# A nanobody against phosphomannomutase

A tyrosine on a helix of the target, phosphomannomutase from Synergistales, lay amid side chains from the starting nanobody's CDR1, CDR2 and framework. All structures and binding outcomes described here were computed, and none came from an experiment.

Target sequence: MLSDIPVYYSTAETRVPCSEETKFEVIEKIKESALKDFDAITVDGVRILYPRGWGLVRASNTQPVLVARAEGKTQKDLEEYAADLKYRMMKAGVEDFDWEY

Starting binder: QVQLVETGGGSVQAGDSLTLSCAASERISSIALLGWYRQVPGKEREPVAALLVRSGRTNYADSVEGRFTISRDNAKNTMYLRMSSLKPEDTAVYYCAAIALSSRRRLPTYWGQGTQVTVSS

In silico complex, binder last:
């Protein structure tokens, strides 16, 4: 009874403080940064399409936070993509934070 | 645990070059991203350069692109920031940083103590 079920490694959904006044500007900066290096889906925040996974960040509609999540096919892929997204968020003006697993 | 120590700061003239070093205590495989940040008094700490350890990708702040180069030496477990064509605007305290998996399955940022770079006109 062994089945081939794809295993993805992911962070938890992580809420990161970001003021109501700046959160959409921060999202736009992250989109701009991501599109220089990767493909991205930008319908709701930005989903960065990494070679073996993805990272997502969006502004909350109801709270002064960004909501972020990352996935990778392996634990090391996840670590790389989560670190890349965190760096891009901080570059856009987000204060340092710890990913949740 | 990752522990980071910067060296190489100092005072130089505009147009000069300077190389900063950062020694990390952790094996490269546990570190996902190495970076340099800088802070001018009264301003927020800003990112300068990043290196994704596994893929080798680099990213730079627009203000330093083409002038600064981040690199690492796996044999010495050391990261570098080569700064060329320095400008007075580059005057700041420079911090090395690492985003690495902790023992609690988190990806915190570990920070160095900082090293002063002063560029005179």
């Amino acid at each position: 009874m062994l089945s081939d079920i794809p295993v993805y490694y992911s962070t938890a959904e992580t809420r990161v403080p970001c003021s109501e006044e700046t959160k959409f500007e921060v999202i736009e900066k992250i989109k701009e940064s991501a599109l220089k290096d990767f493909d991205a889906i930008t319908v709701d925040g930005v989903r960065i399409l990494y070679p073996r996974g993805w990272g997502l960040v969006r502004a909350s509609n109801t709270q002064p936070v960004l909501v972020a999540r990352a996935e990778g096919k392996t634990q090391k892929d996840l670590e790389e993509y989560a670190a890349d997204l965190k760096y891009r968020m901080m570059k856009a003006g987000v204060e340092d934070f710890d990913w949740e697993y | 645990q990752v522990q980071l120590v910067e060296t190489g700061g100092g005072s130089v003239q505009a147009g000069d070059s300077l190389t900063l070093s950062c020694a990390a205590s952790e094996r490269i495989s546990s570190i996902a991203l190495l970076g340099w940040y800088r802070q001018v008094p009264g301003k927020e700490r800003e990112p300068v350069a990043a290196l994704l350890v596994r893929s080798g990708r680099t990213n730079y702040a627009d203000s330093v692109e083409g002038r600064f180069t981040i690199s690492r030496d796996n044999a010495k477990n050391t990261m570098y920031l080569r700064m060329s064509s320095l400008k007075p605007e580059d005057t700041a305290v420079y911090y090395c940083a690492a985003i690495a998996l902790s023992s609690r399955r988190r990806l915190p940022t570990y920070w160095g103590q900082g090293t002063q770079v002063t560029v005179s006109s």

That tyrosine was Tyr87, with each chain numbered sequentially rather than by an antibody scheme. Each candidate was made from and compared with the current lead, initially the starting binder.

## The helical face and its borders

The first candidate combined L33T and A50T. Binder Leu33 had rested on target Ala83 and Tyr87, and binder Ala50 on Tyr87. The pair was predicted to be strongly deleterious. No reliable binding pose emerged, perhaps because polar, branched threonines suited this nonpolar patch poorly.

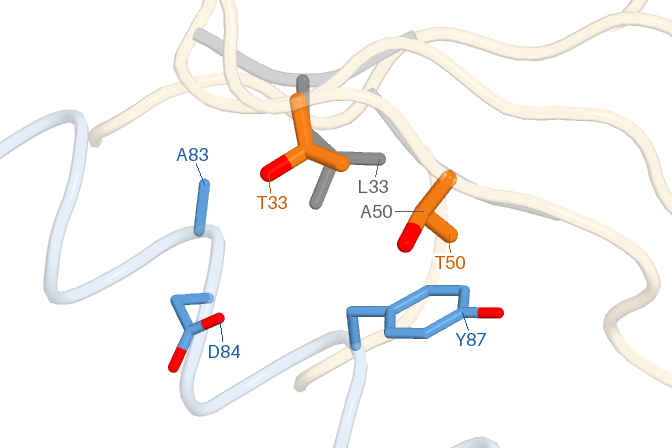
L33T and A50T overlaid on the earlier pose, with old side chains gray, new ones orange, and target Ala83, Asp84 and Tyr87 blue. Dashes in these pictures mark polar contacts in a single prediction; the text follows the consensus of the predictions, so the two can differ.

L107A shortened a CDR3 leucine that touched target Glu79, Trp99 and Tyr101 and hydrogen-bonded through its backbone to Lys86. The predicted effect was severely deleterious. The binder could not be placed with confidence, and alanine probably offered too little packing surface.

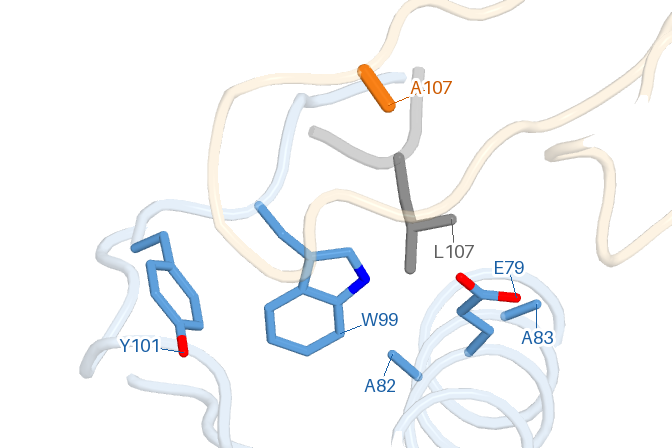
L107A with target Glu79, Ala82, Ala83, Trp99 and Tyr101.

Binder Ile99 lay against target Ala83 and Lys86. Its edit, I99Y, was predicted to be highly deleterious. The pose became uncertain, possibly because the larger ring lacked room against the helix.

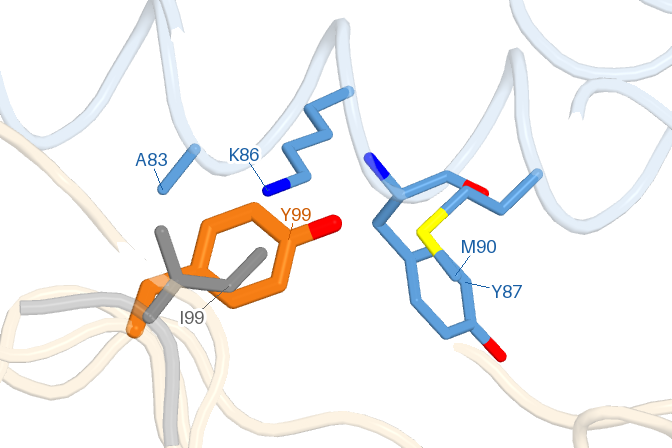
I99Y with target Ala83, Lys86, Tyr87 and Met90.

I99E changed the same isoleucine, alongside S55Y at a CDR2 serine hydrogen-bonded to target Glu80. Together they were predicted to be strongly deleterious, and no dependable pose resulted. A buried charge or a bulky replacement for serine could each have been responsible.

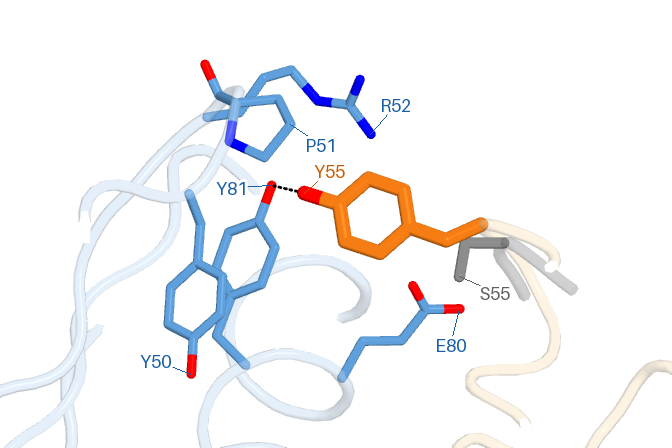
S55Y with target Tyr50, Pro51, Arg52, Glu80 and Tyr81.

In CDR2, L52R replaced a leucine nestled against target Glu80 and Asp84. This edit was predicted to be very deleterious, leaving the pose unresolved. Despite the acidic neighbours, a compact fit may have mattered more than complementary charge.

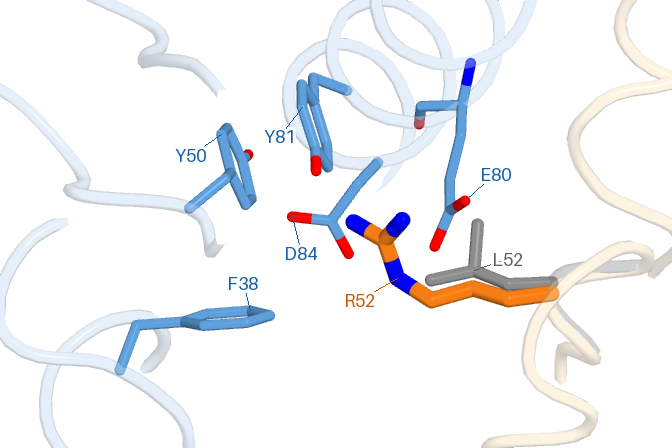
L52R overlaid on the earlier pose, with target Phe38, Tyr50, Glu80, Tyr81 and Asp84.

P108L and T109V came together in CDR3. Pro108 had grazed target Lys86 and Asp98, while Thr109 hydrogen-bonded to target Lys86 and Asp96. The combination was predicted to be severely deleterious. With no trustworthy pose, the cause could not be assigned to either edit.

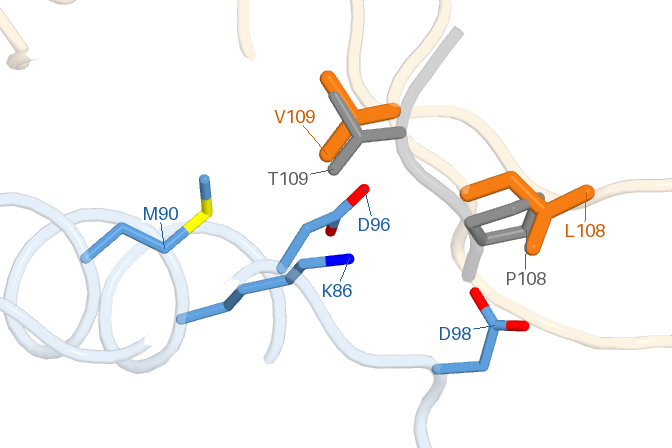
P108L and T109V with target Lys86, Met90, Asp96 and Asp98.

## CDR1 and the neighbouring loops

I28L altered a CDR1 residue that had no persistent contact with the target. It was predicted to be beneficial, and this candidate became the current lead. Leu28 also stayed clear of the target. Elsewhere, binder Asn59 gained a hydrogen bond to target Tyr87, and binder Ser29 lost its backbone bond to target Lys76. Direct contacts did not explain the gain, though the loop may have settled differently.

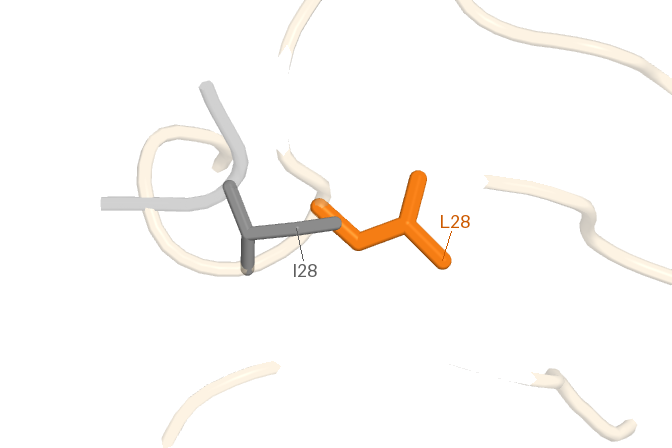
I28L, with no target residue near enough to draw.

The next candidate paired L33D, at the leucine on target Ala83 and Tyr87, with P108K, at the proline skimming target Lys86 and Asp98. Its edits were predicted to be highly deleterious. No convincing pose formed. Burying aspartate against a nonpolar patch was a plausible cause, although that edit was not tested alone.

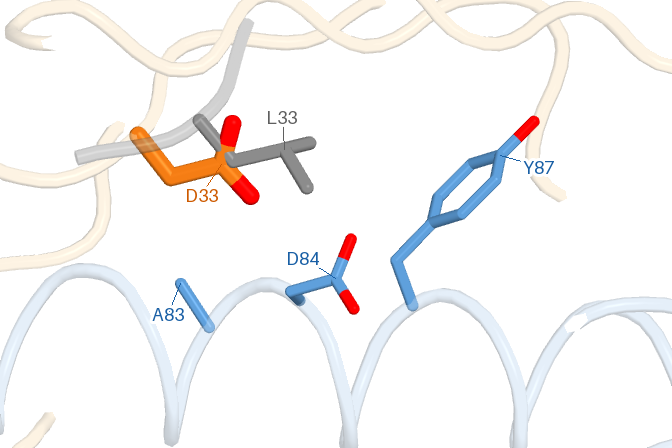
L33D with target Ala83, Asp84 and Tyr87.

L52K revisited the leucine beside target Glu80 and Asp84 and was predicted to be strongly deleterious. As with arginine, the pose was uncertain, suggesting that long, positively charged side chains fitted poorly here.

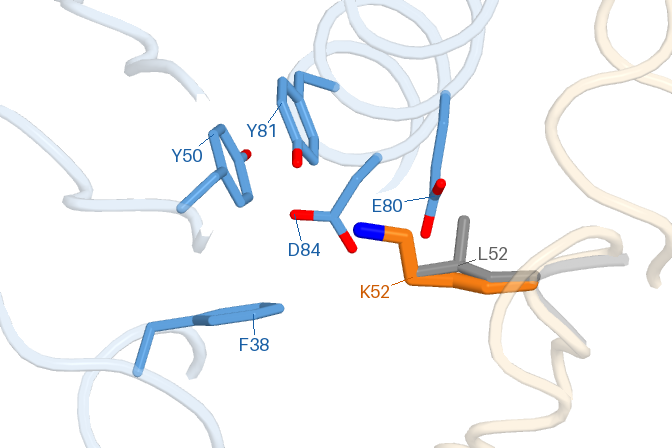
L52K overlaid on the earlier pose, with target Phe38, Tyr50, Glu80, Tyr81 and Asp84.

## The target's flanking loops

R105G and P108V changed CDR3 residues with only glancing contacts, Arg105 to target Tyr101 and Pro108 to target Lys86 and Asp98. The predicted outcome was severely deleterious. Gly105 made no lasting contact, and Val108 only brushed Asp98. Binder Arg106 now met Tyr101, but the hydrogen bonds from binder Asn59 to target Tyr87 and from the binder's Leu107 backbone to Lys86 disappeared. Adding glycine while removing proline may have loosened the loop.

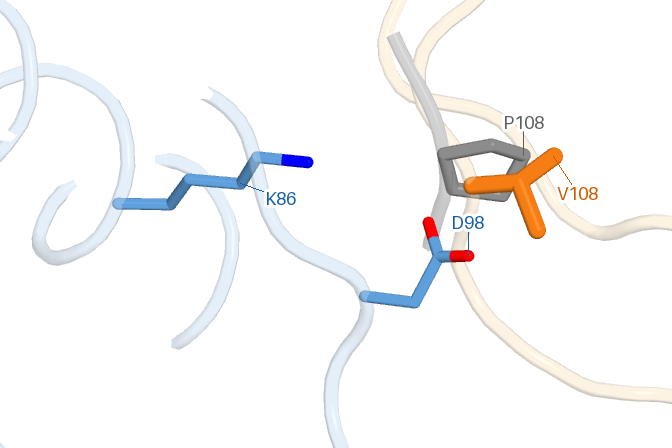
P108V with target Lys86 and Asp98.

R57I was then combined with T109V. Binder Arg57 had touched target Phe38 and hydrogen-bonded to the Asp37 backbone, while binder Thr109 bonded to target Lys86 and Asp96. Predicted to be beneficial, the pair joined I28L in the current lead. Ile57 lay against Asp37 and Phe38, and Val109 against target Met90 and Asp96. Nonpolar packing may have outweighed hydrogen bonds for which water could compete. T109V was thus tolerable in this setting, though neither edit could be credited alone.

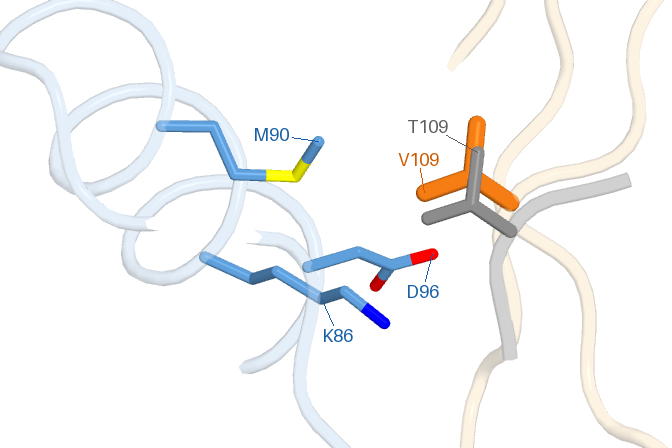
T109V with target Lys86, Met90 and Asp96.

## Around the acidic end of the helix

S55R replaced the serine bonded to target Glu80, while I57G removed the side chain lying on target Asp37 and Phe38. These edits were predicted to be strongly deleterious. Arg55 leaned on target Pro51 and Glu80 without the hydrogen bond, and Gly57 held no stable contact. Either loss could have mattered.

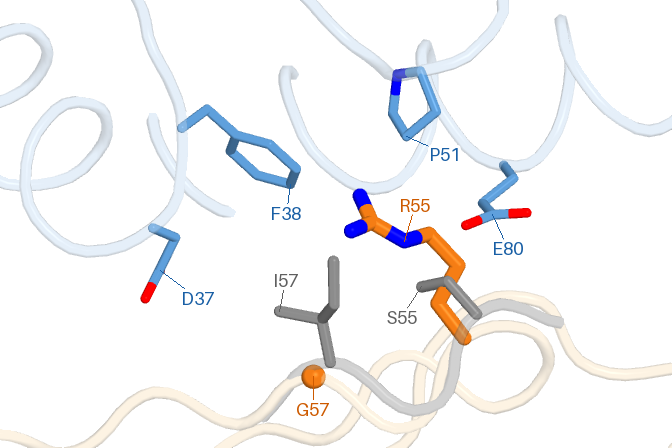
S55R and I57G with target Asp37, Phe38, Pro51 and Glu80.

Binder Arg54 ran along target Lys76 and formed salt bridges with Asp77 and Glu80. Its edit, R54L, was predicted to be highly deleterious. Leu54 touched Glu80 and made a backbone hydrogen bond to it, but lacked the salt bridges and Lys76 contact. Binder Ile57 lost target Asp37 and binder Leu107 lost target Glu79, while the binder's Tyr60 backbone gained a bond to target Lys36. Leucine may have been too short to cover this patch.

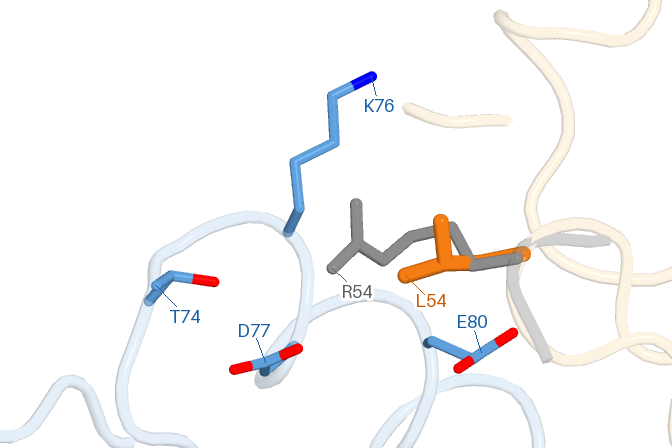
R54L with target Thr74, Lys76, Asp77 and Glu80.

L33I reshaped the leucine on target Ala83 and Tyr87, and R105M replaced an arginine that by then had packing and a backbone hydrogen bond with target Tyr101. The pair was predicted to be deleterious. Ile33 kept the same partners, and Met105 reached target Leu78, Glu79 and Tyr101. Among other shifts, binder Pro47 left Tyr87, and binder Leu52 traded target Glu80 and Asp84 for Phe38. The new contacts apparently did not offset the disturbed central packing.

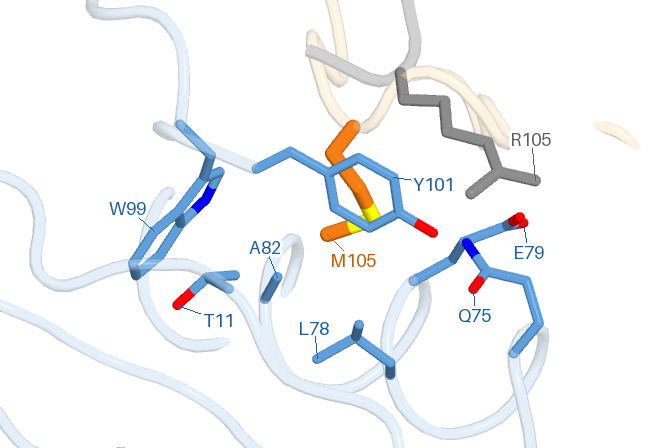
R105M with target Thr11, Gln75, Leu78, Glu79, Ala82, Trp99 and Tyr101.

A32P and P108R changed residues that made only faint contact, binder Ala32 with target Glu79, Glu80 and Ala83, and binder Pro108 with target Lys86. The combination was predicted to be beneficial and entered the current lead. Pro32 settled against Glu79, and Arg108 formed a salt bridge with target Asp98. The binder's Tyr60 backbone bonded to target Lys36, although Ile57 lost target Asp37 and Leu107 lost target Glu79 and Trp99. A stiffer CDR1, the new charge pair or both may have helped.

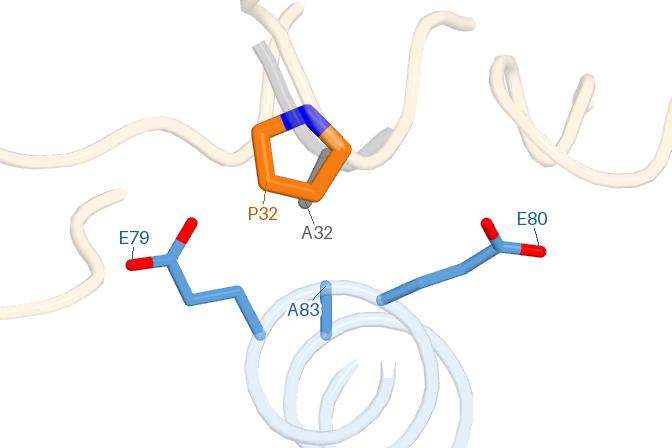
A32P with target Glu79, Glu80 and Ala83.

R54F replaced the arginine that lay on target Lys76, paired with Asp77 and Glu80, and made a backbone hydrogen bond to Glu80. It was predicted to be about neutral and was not carried forward. Phe54 kept the Lys76 contact and backbone bond and rested on Glu80, which also gained contacts from binder Pro32 and Val53. Set beside R54L, tested on an earlier lead, this suggested that reaching Lys76 mattered more than charge.

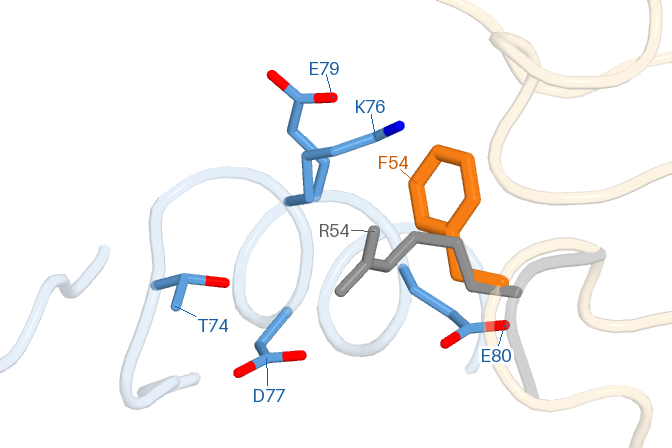
R54F with target Thr74, Lys76, Asp77, Glu79 and Glu80.

## The whole interface

The best design carried I28L, A32P, R57I, P108R and T109V, which together were predicted to be strongly beneficial relative to the start.

Final binder: QVQLVETGGGSVQAGDSLTLSCAASERLSSIPLLGWYRQVPGKEREPVAALLVRSGITNYADSVEGRFTISRDNAKNTMYLRMSSLKPEDTAVYYCAAIALSSRRRLRVYWGQGTQVTVSS

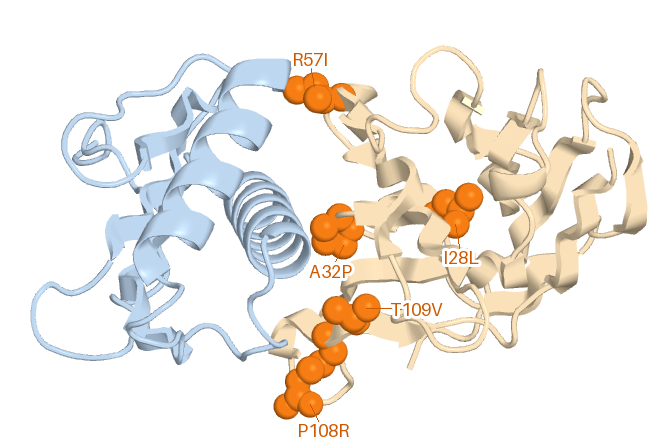
The final complex, with the target pale blue, the binder pale orange and side chains that differ from the start as orange spheres.

The predictions favored a compact nonpolar centre, with binder Leu33, Ala50 and Ile99 around target Ala83 and Tyr87, flanked by binder Leu52 and Leu107. Polar contacts accompanied it, including hydrogen bonds from binder Ser55 to target Glu80 and from binder Asn59 to Tyr87. Binder position 54 accepted arginine or phenylalanine, both able to reach target Lys76.

At the edges, the predictions favored nonpolar Ile57 and Val109 on target Phe38 and Met90, and Pro32 and Arg108 against target Glu79 and Asp98, though these gains were seen only in pairs. Away from the contact surface, they preferred leucine at binder position 28. They argued against positive charge at 52, tyrosine at 99, alanine at 107 and leucine at 54. Less certainly, because the edits were paired, they disfavored polar residues in the centre and glycine at 57 or 105.